Engineer: The target is the plasmid stabilization system protein from Adhaeretor mobilis.

Target sequence: MNWYLARDDEVSKRFAYAVDDAMNRILDNPDRFPLVCGNFRGCRITKFPYQIIYRFGKDFLRIQAVAHLSRRLGYWKKRR

Starting antibody Fv, numbered sequentially along each chain: VH: EVQLQQSGPELVKPGASVKVSCKASGYNITDSVMYWVKQNHGESLEWIAYINAKRRILFYNQKFQGKATVTLDKSSSTAFMHLNSLTSEDSAVYYCARTDKGFDFWGQGTLVTVSA VL: QAVVTQESALTTSPGETVTLTCRSSTGAVTGALDVNWVQEKPDHLFSGLIGVTSNRLPGVPARFSGSLTGDKAVLTITGAQTEDEAIYFCALQLPFGAVFGGGTKLTVL

Predicted structure:
Amino acid sequence: MNWYLARDDEVSKRFAYAVDDAMNRILDNPDRFPLVCGNFRGCRITKFPYQIIYRFGKDFLRIQAVAHLSRRLGYWKKRR
Amino acid sequence: EVQLQQSGPELVKPGASVKVSCKASGYNITDSVMYWVKQNHGESLEWIAYINAKRRILFYNQKFQGKATVTLDKSSSTAFMHLNSLTSEDSAVYYCARTDKGFDFWGQGTLVTVSA
Amino acid sequence: QAVVTQESALTTSPGETVTLTCRSSTGAVTGALDVNWVQEKPDHLFSGLIGVTSNRLPGVPARFSGSLTGDKAVLTITGAQTEDEAIYFCALQLPFGAVFGGGTKLTVL
């Protein structure tokens, strides 16, 4: 995430829009996207090599990470 | 007038838990995002959690995952932050803060002191 | 993990213009990130000054302004007053969360 945000104002704006779009798609149907590790799901960010890692809470959708697609699945658990 | 009124100071022993409240008045608590923020004795600020009740999104700073649990009671217009398994490192002032195109209103702070 | 850096302390005099800066370890502070400015007065009295990088929050005196200059965010106090003696924090608003700077202690003598 920070890599795109630090590079270029135009690319950063496109990334921010893509993240928001992905969030809206998750909120529309949280079960739509595939499980990627345990009970965490991944929603790809359109036209960027990132995905939003999330899971369901009781009353709230919990965002775990914004992970690069080339990274090993589950690496974001260790950083917790 | 928007106000965020927090519960009073807490003095507790290691291993205990505390629940800090933040009562919102002058606006609907679900219309804005609320942050919980920790201020350490060195005056540094660190966000703990972000709650957007309207979008039903709850996001924790990974450093506080498992330490802090944030909940919201819409009927009483009150947010809560529960801190468990307290240690001396958790001694700090804790704030709730509203964001609506900026951190526009802050609670008065809740001092939590963890003393053996 | 981003680190936000501010001057630790600045001294000014009443009537002077003072500039506080806010930098990110991850590169330039761009218009894609909202920068917030917050004032802390004794004892632990926080209030918002600037949101969305340059927008003065309601009730904030006109002498406070926020902007982007080069690769950093800037808070400018034009005509500082003795009551402006405080600690000033910037915060970078991320899509999920915020990163606060270490704060600048402004002394007005």

Analyst: Nothing here is measured; all structures and effects on binding are a model's predictions.

Engineer: What happens with heavy-chain R55I and F59L, in CDR-H2, plus light-chain F96Y, in CDR-L3?

Analyst: The parent sequence has no reliable placement on the target, so the old residues have no known partners. Predicted affinity decreases. The variant is also unplaced, leaving no contacts to explain why.

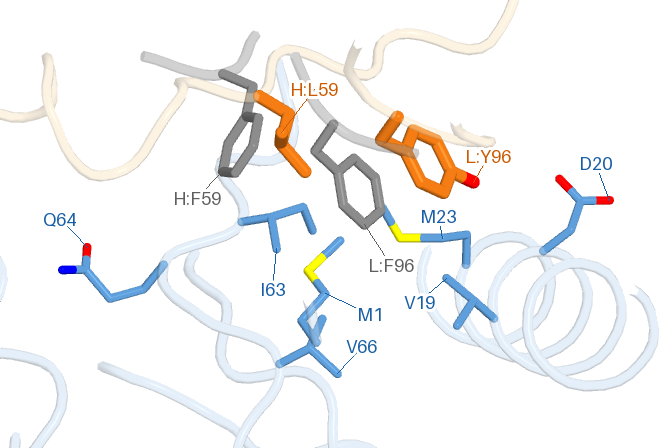
Light-chain F96Y and heavy-chain F59L near target Val19, Met23 and Ile63, with old side chains gray, new ones orange and target residues blue. Each close-up shows one of several predicted models, with close polar atoms joined by dashes; the text follows the consensus of the predictions, so the two can differ.

Engineer: And heavy-chain F59L with light-chain L33Y, in CDR-L1?

Analyst: Predicted affinity stays about level. Trading an aromatic ring in one loop for a ring in another leaves the docking unresolved.

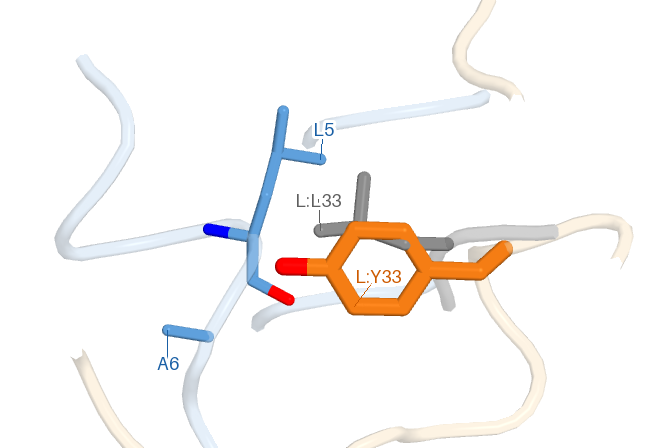
Light-chain L33Y beside target Leu5 and Ala6.

Engineer: What about heavy-chain I51M and R56H, both in CDR-H2?

Analyst: There is little change in predicted affinity. Methionine adds flexibility and histidine removes most of a positive charge, but no dependable interface emerges.

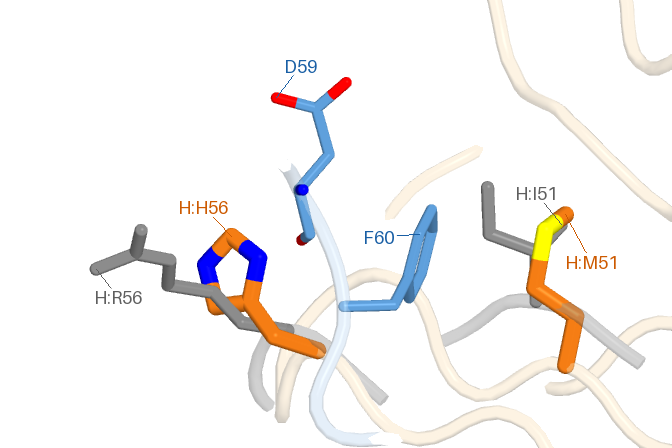
Heavy-chain R56H and I51M with target Asp59 and Phe60.

Engineer: Next is light-chain A32P in CDR-L1, with T53K and N55K in CDR-L2.

Analyst: A proline and two added positive charges leave predicted affinity essentially unchanged, and the placement uncertain.

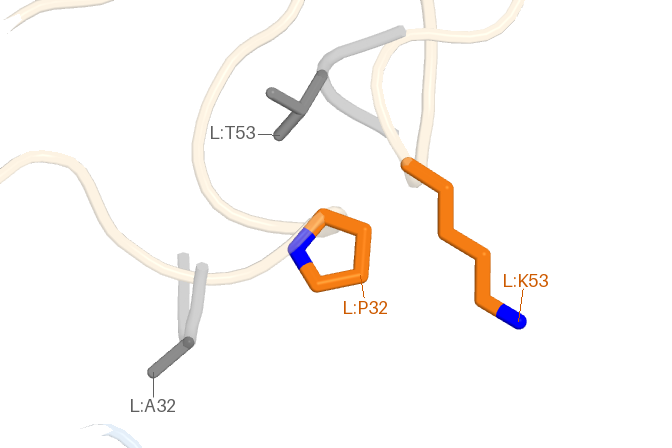
Light-chain A32P and T53K, with the old binder overlaid on the new pose and no target residue close enough to draw.

Engineer: How does CDR-H2 take heavy-chain A53T, L58Y and F59W?

Analyst: Predicted affinity decreases. All three side chains grow, so crowding is conceivable, but without a credible complex that is a guess.

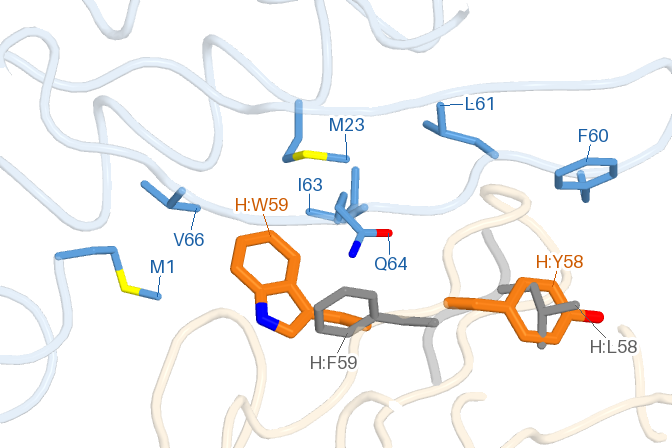
Heavy-chain L58Y and F59W near target Met23, Phe60, Leu61 and Ile63.

Engineer: Suppose we pair heavy-chain R56K with light-chain L33V.

Analyst: Predicted affinity hardly moves, although this variant does settle into a defined position. Heavy-chain Lys56 rests against target Phe60 and forms a backbone hydrogen bond with target Leu61, while light-chain Val33 meets target Leu5. The parent sequence stays as it is.

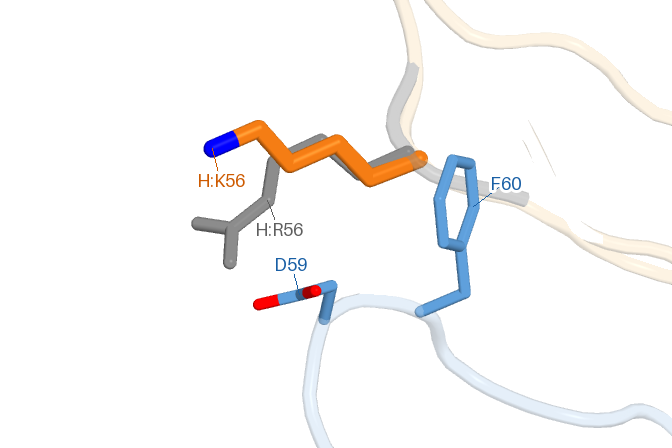
Heavy-chain R56K beside target Asp59 and Phe60.

Engineer: What of light-chain A32P with Q93K, in CDR-L3?

Analyst: Predicted affinity is about the same, with no trustworthy pose. Neither combination containing this proline offers a gain.

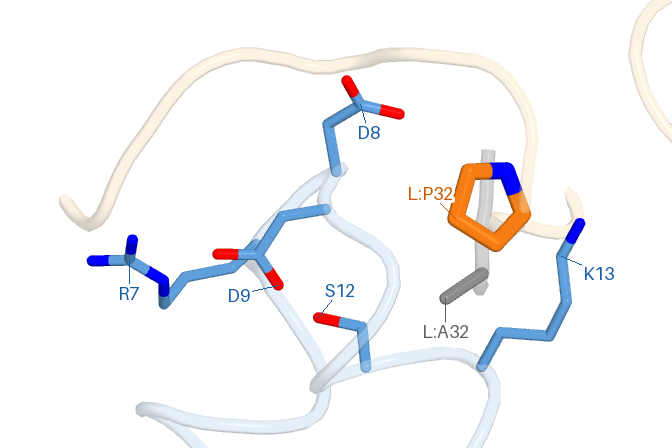
Light-chain A32P near target Asp9, Ser12 and Lys13.

Engineer: Consider heavy-chain R56Y with light-chain A28M and P95W.

Analyst: These leave predicted affinity roughly where it was. They add hydrophobic surface to three loops without establishing where the antibody sits.

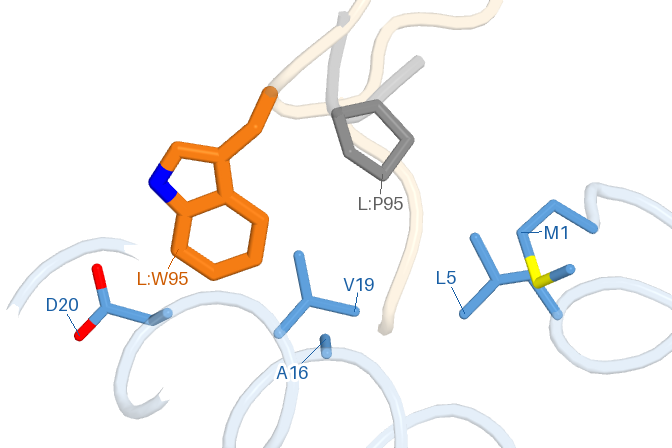
Light-chain P95W near target Ala16, Val19 and Asp20.

Engineer: What do light-chain A32Y and L33M do in CDR-L1?

Analyst: Predicted affinity holds steady. A pose does form, with light-chain Tyr32 lying against target Asp9 and Lys13, and light-chain Met33 finding no lasting partner. Contact with that charged helix surface apparently adds little.

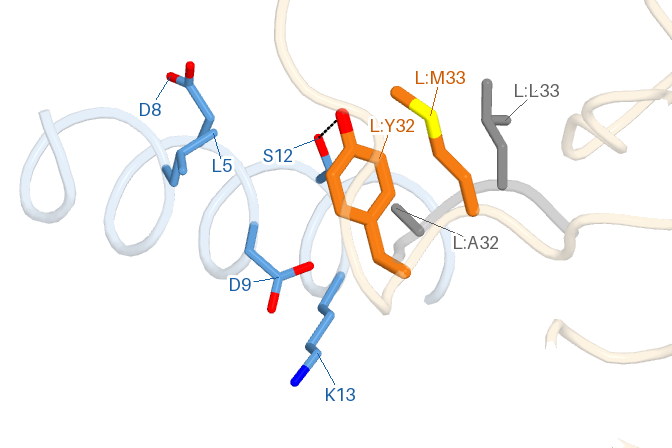
Light-chain A32Y and L33M near target Leu5, Asp9 and Lys13.

Engineer: And light-chain G31P with L33V, in the same loop?

Analyst: No appreciable change in predicted affinity follows. The docking is uncertain here, so the valine does not guarantee the pose seen with heavy-chain R56K.

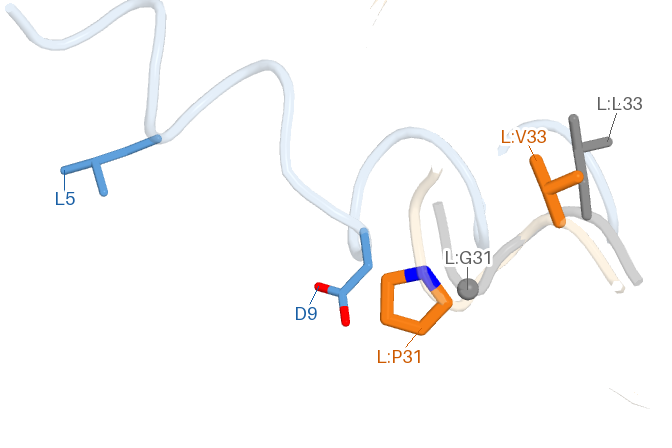
Light-chain G31P and L33V with target Leu5 and Asp9.

Engineer: What about heavy-chain I57F and L58M, in CDR-H2?

Analyst: Neither old residue has an assignable contact. Predicted affinity increases sharply, and this variant becomes the parent sequence. Heavy-chain Phe57 nestles against target Met23, Leu27 and Leu61. Heavy-chain Met58 lies against target Phe60 and Arg62, and its backbone hydrogen bonds to target Leu61 and Ile63.

The loop appears to pair with a target strand while the ring covers a hydrophobic patch between strand and helix. Unbranched methionine may adapt well to that pairing, though the two mutations share the credit.

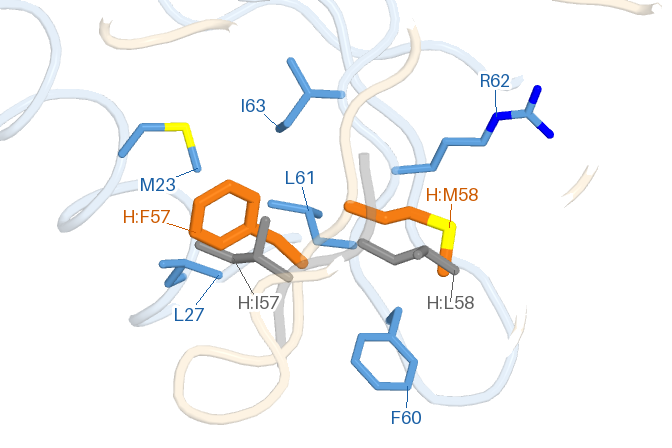
Heavy-chain I57F and L58M with target Met23, Leu27 and Phe60 through Ile63.

Engineer: On that parent sequence, what do heavy-chain R56K and light-chain T26Y do?

Analyst: Heavy-chain Arg56 touches target Phe60, hydrogen bonds to the backbone of target Asp59, and pairs backbone to backbone with target Leu61. Light-chain Thr26, in CDR-L1, only grazes target Asn2 and Ala6.

Predicted affinity is essentially unchanged. The lysine loses only the Asp59 bond, and the tyrosine sits more fully on Asn2 and Ala6. These changes may cancel, or both may be minor. Neither mutation is kept.

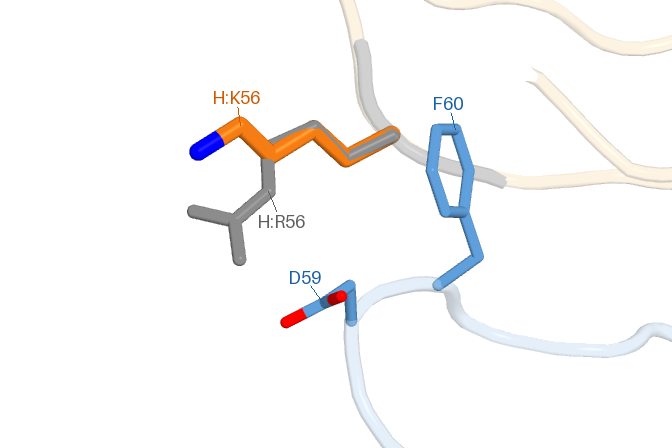
Heavy-chain R56K next to target Asp59 and Phe60.

Engineer: Next come heavy-chain I51L and M58F. Both old residues touch target Phe60, and the methionine also reaches target Arg62.

Analyst: Predicted affinity decreases, so both are dropped. Both new residues still meet Phe60, as heavy-chain Leu72 and Lys74 now do, and the backbone bonds at position 58 survive. The Arg62 contact disappears, however. A rigid ring may fit this strand less well than methionine, but I51L could also be responsible.

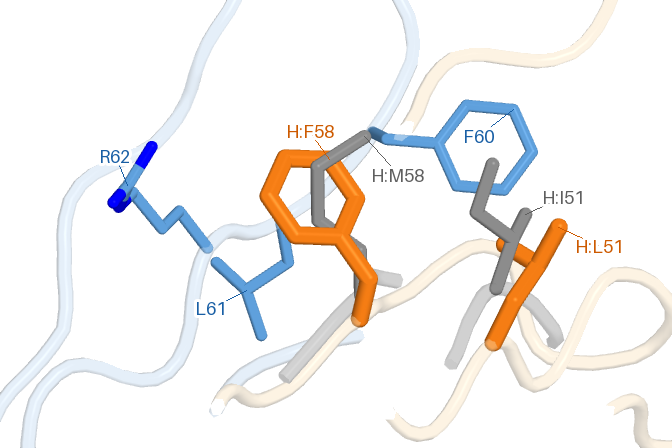
Heavy-chain M58F and I51L with target Phe60, Leu61 and Arg62.

Engineer: What about light-chain L94F and F96W, in CDR-L3? The leucine just brushes target Asn2 and Leu5, and the phenylalanine contacts target Met1 and Val66.

Analyst: Predicted affinity increases, making this the parent sequence. The antibody shifts, bringing light-chain Trp96 onto target Phe15, Ala16 and Val19, while light-chain Phe94 has no consistent partner. Heavy-chain Phe57 gains target Ile63, heavy-chain Phe59 gains target Met23, and light-chain Pro95 gains target Ala16.

Light-chain Gly31 loses its hydrogen bond to target Asp9, and light-chain Ala32 leaves target Ser12 and Lys13. Better coverage of the helix's hydrophobic face plausibly outweighs those losses, though neither mutation is tested alone.

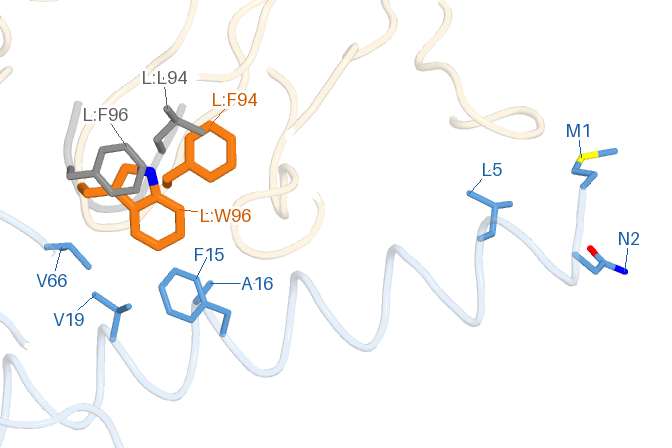
Light-chain F96W and L94F near target Met1, Leu5, Phe15, Ala16, Val19 and Val66.

Engineer: How about heavy-chain M58W with light-chain P95T? The methionine holds its contacts along target Phe60 to Ile63, and the proline sits on target Ala16 and Val19.

Analyst: Predicted affinity decreases steeply, and the antibody no longer docks reliably. Tryptophan may be too bulky for the strand pairing, and threonine puts a hydroxyl where a nonpolar contact was. Either could be the cause, and neither is kept.

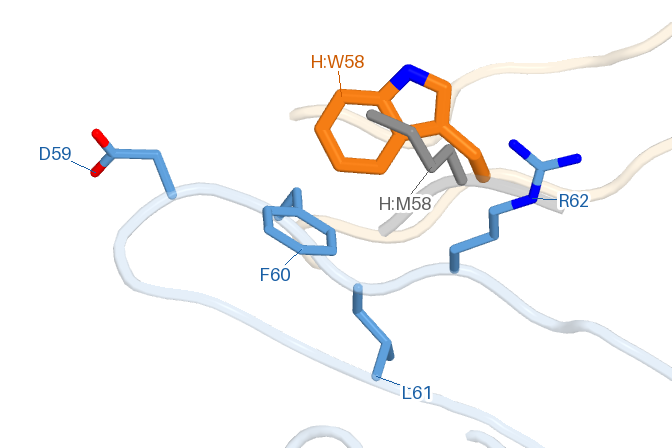
Heavy-chain M58W beside target Phe60, Leu61 and Arg62.

Engineer: And heavy-chain F59L with light-chain N55K and P95M? The phenylalanine touches target Met23 and Ile63, the asparagine has no stable contact, and the proline still meets target Ala16 and Val19.

Analyst: Predicted affinity increases, and all three are carried forward. Heavy-chain Leu59 retains only Ile63, light-chain Met95 retains Ala16 and Val19, and light-chain Lys55 stays out of steady contact.

The pose shifts again. Heavy-chain Arg55 gains a salt bridge to target Asp20, heavy-chain Leu72 reaches target Phe60, and light-chain Thr30 meets target Asp9. Meanwhile heavy-chain Arg56, Phe57 and Met58 lose their side-chain contacts with target Phe60, Ile63 and Arg62, respectively.

The benefit may come from this reseating, but no single mutation can be credited. F59L is also in earlier variants that gain nothing, so its value probably depends on context.

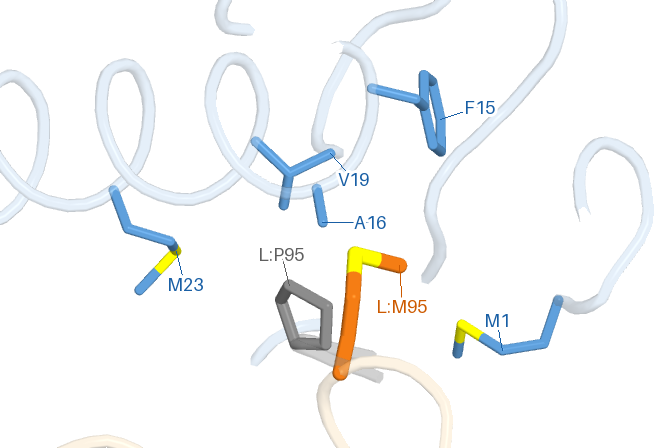
Light-chain P95M near target Phe15, Ala16, Val19 and Met23.

Engineer: Which design is best overall?

Analyst: That last variant, with predicted affinity far above the start and a confidently modelled interface. It carries heavy-chain I57F, L58M and F59L, and light-chain N55K, L94F, P95M and F96W.

Its sequence: VH: EVQLQQSGPELVKPGASVKVSCKASGYNITDSVMYWVKQNHGESLEWIAYINAKRRFMLYNQKFQGKATVTLDKSSSTAFMHLNSLTSEDSAVYYCARTDKGFDFWGQGTLVTVSA VL: QAVVTQESALTTSPGETVTLTCRSSTGAVTGALDVNWVQEKPDHLFSGLIGVTSKRLPGVPARFSGSLTGDKAVLTITGAQTEDEAIYFCALQFMWGAVFGGGTKLTVL

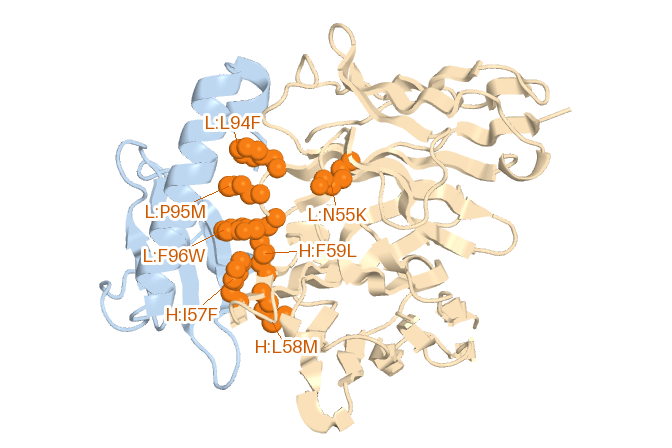
The whole final complex, with the target pale blue, the binder pale orange and side chains that differ from the start as orange spheres.

Engineer: So what does this target want from a binder?

Analyst: The predictions favor a CDR-H2 whose backbone pairs with target Leu61 and Ile63. They favor an aromatic ring at heavy-chain 57 against target Met23, Leu27 and Leu61, flexible methionine at heavy-chain 58 against target Phe60, and a nonpolar residue at heavy-chain 59 against target Ile63.

In CDR-L3 they favor large hydrophobic side chains. In the final model, light-chain Phe94 covers target Leu5, Ser12, Phe15 and Ala16, light-chain Met95 covers Ala16 and Val19, and light-chain Trp96 spans Val19, Met23, Ile63 and Val66.

Polar contacts border this core. Heavy-chain Arg55 engages target Asp20 and Asn24, light-chain residues 30 to 32 hydrogen bond to target Asp9, and heavy-chain framework Gln62 and Gln65 bond to target Arg79 and Gln64, respectively.

The predictions argue against aromatic residues at heavy-chain 58, since tyrosine, phenylalanine and tryptophan each appear in a variant with lower predicted affinity. More tentatively, they discourage removing heavy-chain Arg55 or making light-chain 95 polar. Each of these warnings rests on combined mutations.